The target is RNA 2',3'-cyclic phosphodiesterase from Alphaproteobacteria.

Target sequence: MIRLFAGIELPDHIKDQLYALRGGVPNAVWTERDNLHITLRFIGNIDEHEAEYLHDGFSQIQAPAFDLEMAQVGFFANGTQMRHLWAGVSNFRALDFLHDKLESVVSRHGLPPDKHKRFHAHCTLAKLKGTTAQDVQEFIEYHNLFRSDTFSVDHFTLFSSHPRTDGDGSYYRVEAQYPLFGYYG

Starting minibinder: PKKIKVEIYAENDDGDKEKEVKVVTRSEVPKFIEKMIKLFAKEAKKDGDGDDDPEILFILKLQIV

Predicted structure:
Amino acid sequence: MIRLFAGIELPDHIKDQLYALRGGVPNAVWTERDNLHITLRFIGNIDEHEAEYLHDGFSQIQAPAFDLEMAQVGFFANGTQMRHLWAGVSNFRALDFLHDKLESVVSRHGLPPDKHKRFHAHCTLAKLKGTTAQDVQEFIEYHNLFRSDTFSVDHFTLFSSHPRTDGDGSYYRVEAQYPLFGYYG
Amino acid sequence: PKKIKVEIYAENDDGDKEKEVKVVTRSEVPKFIEKMIKLFAKEAKKDGDGDDDPEILFILKLQIV
Repeated sequence: MIRLFAGIELPDHIKDQLYALRGGVPNAVWTERDNLHITLRFIGNIDEHEAEYLHDGFSQIQAPAFDLEMAQVGFFANGTQMRHLWAGVSNFRALDFLHDKLESVVSRHGLPPDKHKRFHAHCTLAKLKGTTAQDVQEFIEYHNLFRSDTFSVDHFTLFSSHPRTDGDGSYYRVEAQYPLFGYYG
Repeated sequence: PKKIKVEIYAENDDGDKEKEVKVVTRSEVPKFIEKMIKLFAKEAKKDGDGDDDPEILFILKLQIV
């Protein structure tokens, strides 16, 4: 069994710009710099044989490369609890297209539909534990004008997720990369 | 006291959307955030027990008036 997800790797200078947003929120657990990414499709625990079939399907996806800019900060809530802070994207049509291609492959493999009915491209900045609405307001207000440099997306990546043995959370390993060709015009 | 125009946008996994726009003092903003969270939490509890509740996306825009 291997725990997989498909996503977008961020260039080092973009990870630095996102990582600079950390701080000023009590009880936040900030995403480690090396774990910053955009998730395209969570896959979950599958066996290595199923992973090989999925890999073959992903390798056949044809989609254009595109430029991206991280922009805006927000949060997710679940039940009555604020759960995550995130950074968004300014041009998400290319990401939506790529997500739909990935969903088609996952669906043909017989895996269950994505748990989330709607795709909202984002990069998770922090997990929140007991964070107040005032703390979230102050964070969003302080970073109201956040925008990253523009960067090119010329591939998407299959990651495996592994629990850390020396602490909480996970680390991610690159299992495969899939090139994108052409550009949105 | 200074006033802030607050726009709160919320969207759940079912595609239900809510947008609230109010002009309030800075100290009143957290109460509006909490109200929006509670509103969507009540709807989520109708569908489930809590731990697997859908995530709700929130976007806040704050402007000094």

Every structure and binding outcome here is a prediction from a modelled interface, not a measurement.

## Step 1

Q: The binder's Lys42 has no steady target contact, its Phe58 pairs backbones with target Phe75 and packs against Phe75 and Ala77, and its Leu62 touches target Glu141. How do lysine 42 to glutamate, phenylalanine 58 to tyrosine and leucine 62 to isoleucine affect recognition?

A: Predicted recognition improves greatly, and this becomes the parent for further mutations. Tyr58 keeps the old contacts, Ile62 adds target Gln137, and Glu42 makes no lasting contact. The extra packing may help, but no single mutation can be credited.

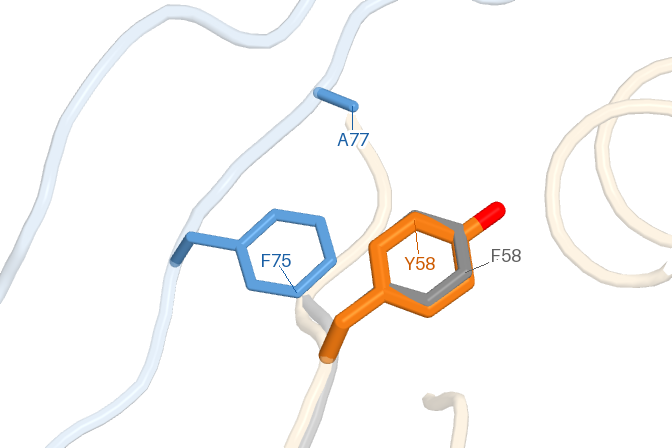
Phenylalanine 58 to tyrosine beside target Phe75 and Ala77, with the old side chain gray, the new one orange and target residues blue. Throughout, dashed lines are the polar contacts of just the one model drawn; the text counts only contacts that most of the models share.

## Step 2

Q: Leu57, on the binder's third strand, rests against target Phe76, Trp86 and His120. Does the leucine 57 to alanine variant hold on more tightly?

A: Seemingly yes; predicted binding improves, making this the new parent. Ala57 leaves Trp86 but still touches the other two rings. A small side chain may let the strand settle more comfortably against them.

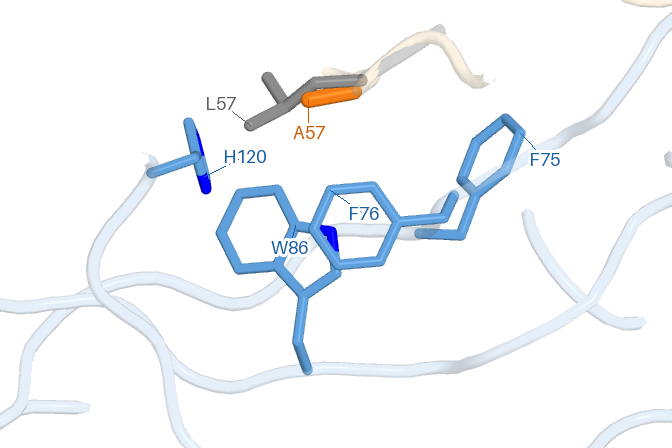
Leucine 57 to alanine, with target Phe75, Phe76, Trp86 and His120.

## Step 3

Q: The binder's helix meets target Gly79 at Ala41. If we change alanine 41 to asparagine, does binding suffer?

A: Yes, predicted binding suffers badly, so the parent stays. Asn41 still touches Gly79, but contacts with target Gln72, Lys117 and Gln137 are lost elsewhere. The larger, polar side chain probably fits poorly against this loop and shifts the binder.

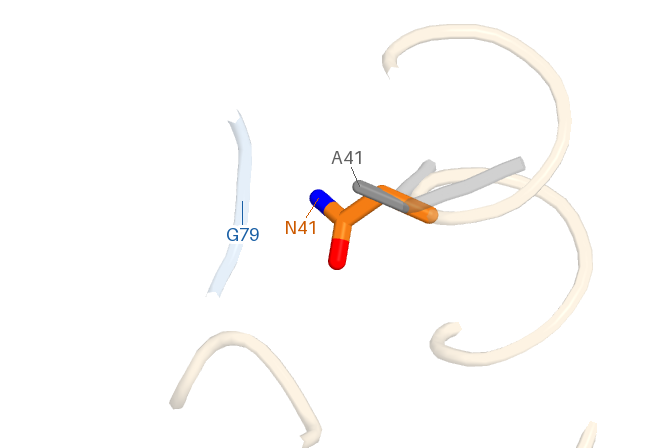
Alanine 41 to asparagine, with target Gly79.

## Step 4

Q: The binder's Glu55 lies against target Phe76, and its Ile56 pairs backbones with target Ala77. What do glutamate 55 to aspartate and isoleucine 56 to valine do to recognition?

A: Modelled recognition suffers greatly, and both are discarded. The shorter residues only graze the target, losing the Phe76 packing and the Ala77 pairing. This end of the strand seems to peel away, though either mutation could be responsible.

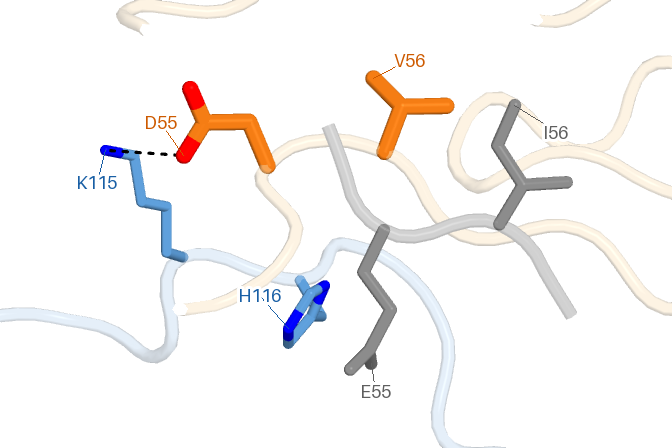
Glutamate 55 to aspartate and isoleucine 56 to valine near target Lys115 and His116, with the old binder laid onto the new pose.

## Step 5

Q: Ile37, in the binder's helix, touches target Phe75. Does the isoleucine 37 to leucine variant grip more tightly?

A: Seemingly not; its predicted grip stays similar, and the parent is kept. Leu37 also reaches target Thr80 and Met82, while binder Ile59 loses target Gln72. Touching more of this largely nonpolar patch is apparently not enough by itself.

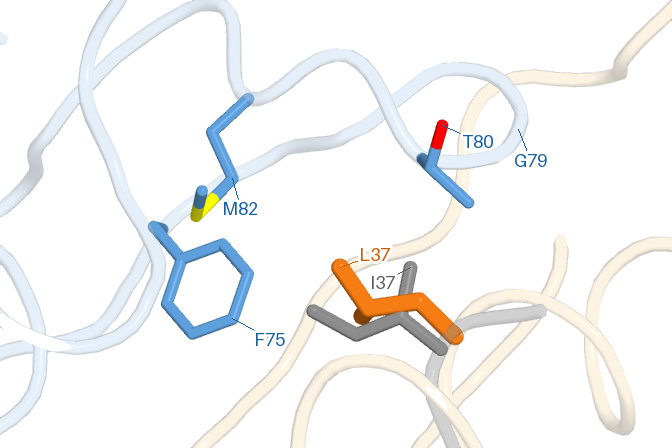
Isoleucine 37 to leucine, with target Phe75, Gly79, Thr80 and Met82.

## Step 6

Q: On the binder's strand, Ile59 packs against target Gln72 and Trp86, and Leu60 against target Phe75 and Ile140. With isoleucine 59 to arginine and leucine 60 to arginine, does binding suffer?

A: Yes, predicted binding falls sharply, and the pair is dropped. The binder can no longer be placed reliably. Two long, charged side chains are probably costly to bury on this mostly hydrophobic surface.

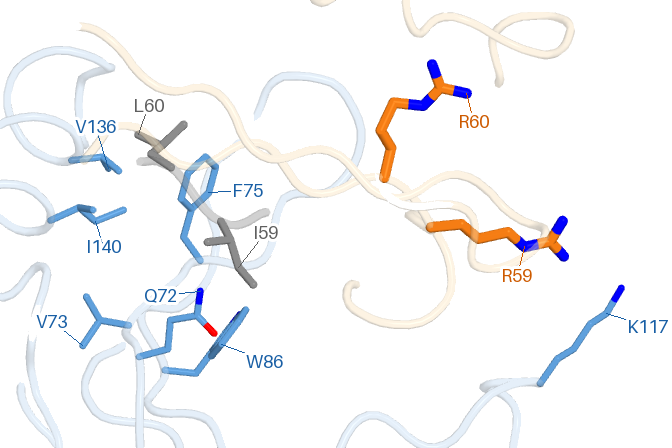
Isoleucine 59 to arginine and leucine 60 to arginine, laid onto the parent's pose near target Phe75, Trp86 and Ile140.

## Step 7

Q: The binder's Glu55 touches target Phe76, while its Tyr58 pairs with target Phe75 and covers Phe75 and Ala77. How does recognition respond to glutamate 55 to methionine and tyrosine 58 to threonine?

A: Predicted recognition suffers severely, so the parent stands. No dependable pose emerges. Losing the charge at 55 or the aromatic ring at 58 could each explain it.

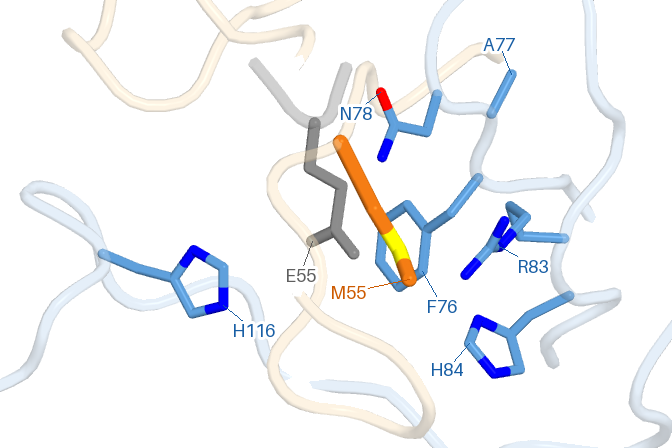
Glutamate 55 to methionine, with target Phe76, Asn78 and His116.

## Step 8

Q: In a binder loop, Asp13 packs against and hydrogen bonds to target His116 and Lys117, and Asp14 forms a salt bridge with Lys117. Do aspartate 13 to serine and aspartate 14 to asparagine tighten the hold?

A: Seemingly not; the modelled hold stays similar, and neither is adopted. Ser13 touches His116 and makes backbone hydrogen bonds with target Lys117 and Arg118, while Asn14 only brushes the target. Both charges look dispensable, perhaps because backbone bonds compensate.

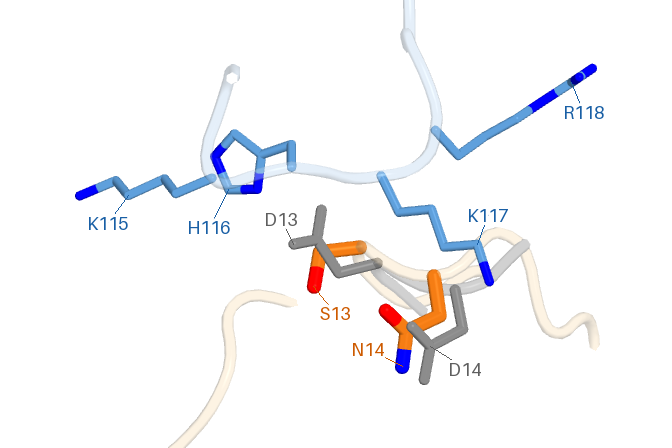
Aspartate 13 to serine and aspartate 14 to asparagine, with target Lys115, His116, Lys117 and Arg118.

## Step 9

Q: The binder's Arg26 forms a salt bridge with target Glu141, its Glu55 touches target Phe76, and its Ala57 meets Phe76 and His120. Would binding suffer from arginine 26 to asparagine, glutamate 55 to phenylalanine and alanine 57 to leucine?

A: Yes, predicted binding suffers heavily, and the parent remains. The model finds no convincing placement. Restoring leucine undoes step 2, but the starting design docks with it, so the other mutations probably contribute.

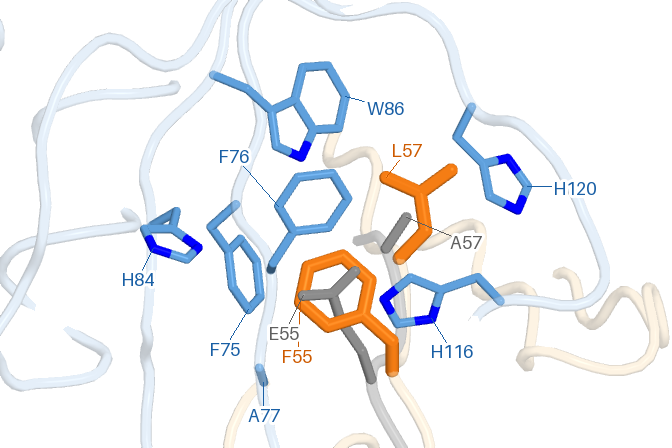
Glutamate 55 to phenylalanine and alanine 57 to leucine, with target Phe76, Trp86, His116 and His120.

## Step 10

Q: Along the binder's helix, Pro30 touches target Ala133 and Gln134, and Ile37 touches target Phe75. What is the effect of proline 30 to histidine and isoleucine 37 to valine?

A: Predicted recognition looks essentially the same, so neither is kept. Both positions retain their packing, and the backbone of His30 hydrogen bonds to target Gln137. Binder Ile33 gains Gln137 as Ile62 loses it, so the changes may roughly cancel.

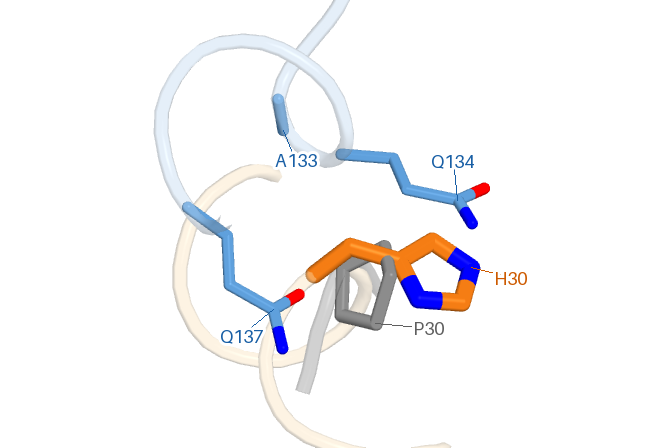
Proline 30 to histidine, with target Ala133, Gln134 and Gln137.

## Step 11

Q: The parent's Pro30 sits against the target helix at Ala133 and Gln134. Does the proline 30 to serine variant hold on more tightly?

A: Seemingly not; its computed grip is about equal, and proline stays. Ser30 keeps the packing and makes the same backbone bond to target Gln137, probably through the NH that proline lacks. That bond seems to add little.

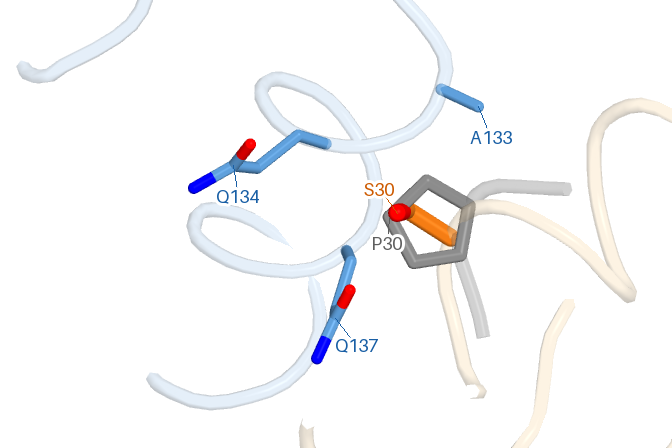
Proline 30 to serine, with target Ala133, Gln134 and Gln137.

## Step 12

Q: Glu11, on the binder's first strand, forms a salt bridge with target Arg118, and binder Ala57 touches target Phe76 and His120. With glutamate 11 to asparagine and alanine 57 to isoleucine, does binding suffer?

A: Yes, predicted binding drops steeply, and both are set aside. Asn11 makes only a hydrogen bond to Arg118. Ile57 reaches target Trp86, while binder Leu60 loses target Phe75. Crowding at 57 would agree with step 2, but the lost salt bridge may also matter.

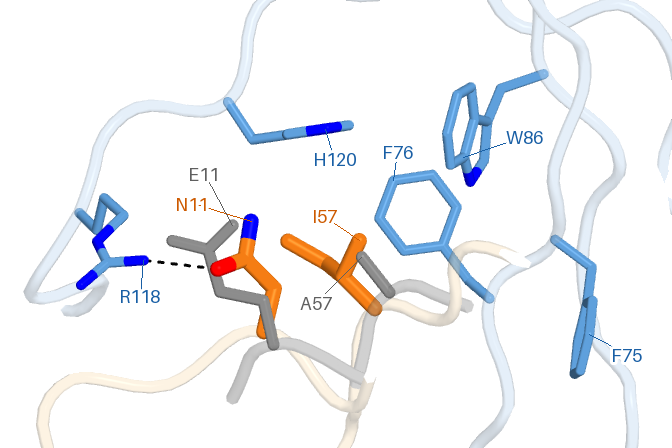
Alanine 57 to isoleucine and glutamate 11 to asparagine, with target Phe76, Trp86, Arg118 and His120.

## Step 13

Q: The binder's Asp13 engages target His116 and Lys117, its Glu55 touches target Phe76, and its Lys61 grazes target Gln72 and Asn144. How do aspartate 13 to asparagine, glutamate 55 to asparagine and lysine 61 to glutamate affect recognition?

A: Predicted recognition suffers greatly, leaving the parent in place. The pose becomes uncertain. Position 13 does without its charge in step 8, so suspicion falls more on 55 or 61.

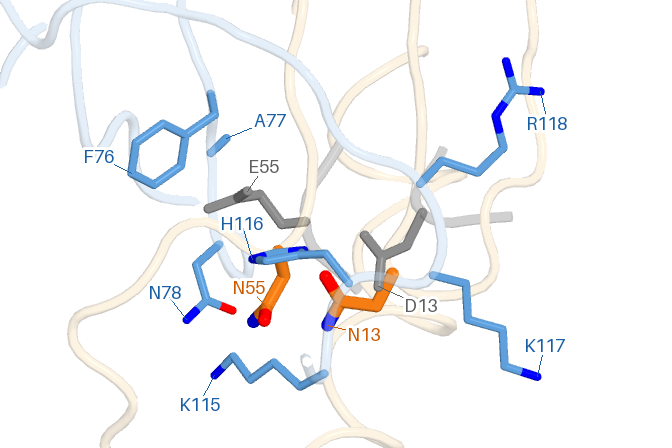
Aspartate 13 to asparagine and glutamate 55 to asparagine, with target Phe76, His116 and Lys117.

## Step 14

Q: Glu55, just before the binder's third strand, packs against target Phe76. Does glutamate 55 to aspartate alone give a tighter hold?

A: Seemingly not; the predicted grip loosens greatly, and glutamate stays. Asp55 hydrogen bonds to target Asn78 but leaves Phe76. Charge is unchanged, so reach probably matters, and this mutation could account for step 4. Length alone may not suffice, given the methionine variant in step 7.

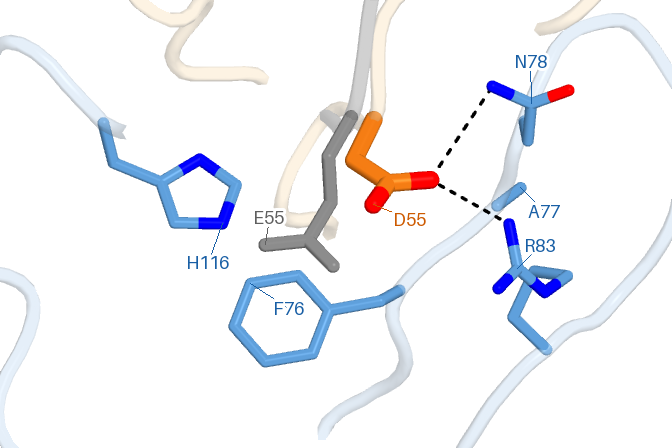
Glutamate 55 to aspartate, with target Phe76, Asn78 and His116.

## Step 15

Q: The binder's Ile37 touches target Phe75, and its Ile59 packs against target Gln72 and Trp86. Would binding suffer from isoleucine 37 to methionine and isoleucine 59 to threonine?

A: No, predicted binding improves, and this becomes the parent. Met37 spans target Phe75, Thr80 and Met82, while Thr59 trades its packing for a hydrogen bond to the backbone of target Val73. Leu37 reaches the same patch without benefit, which hints at Thr59, but neither mutation is tested alone.

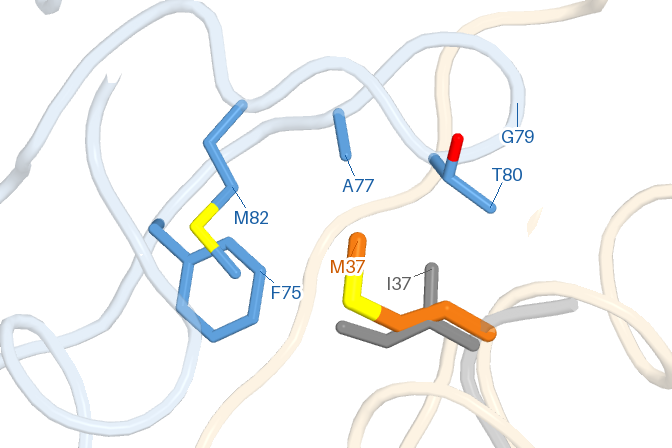
Isoleucine 37 to methionine, with target Phe75, Thr80 and Met82.

## Step 16

Q: The binder's Asp13 hydrogen bonds to target His116, Lys117 and Arg118, its Val29 touches target Gln137, and its Ile56 pairs backbones with target Ala77. What do aspartate 13 to glutamine, valine 29 to isoleucine and isoleucine 56 to phenylalanine do to recognition?

A: Predicted recognition looks essentially the same, so the parent is retained. All three keep their partners, though binder Asp14 loses its salt bridge to Lys117. Positions 13 and 56 bond largely through their backbones, which may explain their tolerance.

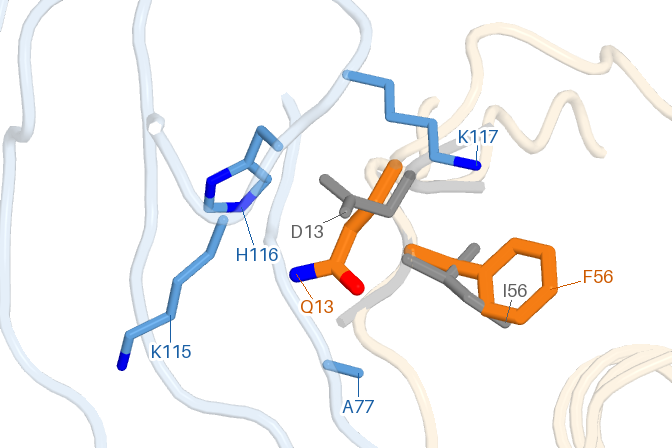
Aspartate 13 to glutamine and isoleucine 56 to phenylalanine, with target Ala77, His116 and Lys117.

## What the predictions favor

The best design comes from step 15 and is predicted to bind far better than the start. It carries Met37, Glu42, Ala57, Tyr58, Thr59 and Ile62.

Final sequence: PKKIKVEIYAENDDGDKEKEVKVVTRSEVPKFIEKMMKLFAEEAKKDGDGDDDPEIAYTLKIQIV

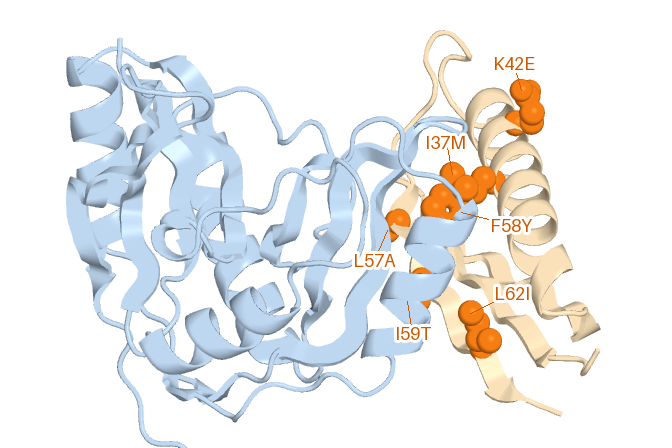
The final complex, with the target pale blue, the binder pale orange and side chains that differ from the start as orange spheres.

The predictions favor a binder strand that pairs through positions 56 and 58 with target Ala77 and Phe75. Along this stretch they favor glutamate at 55 and alanine at 57, each supported by a single-mutation comparison. The best design also has an aromatic ring at 58, a small hydrogen-bonding residue at 59 and a hydrophobic one at 60, though none is tested alone.

On the binder's helix, the models favor a nonpolar side chain at 37 against target Phe75 and a small one at 41 against target Gly79. Positions 13, 14, 29 and 30 look more forgiving.

The predictions argue against replacing Glu55, enlarging Ala57, putting asparagine at 41 or placing arginines at both 59 and 60. Variants that remove the salt bridges from binder Glu11 or Arg26 also fare poorly, although other mutations may share the blame.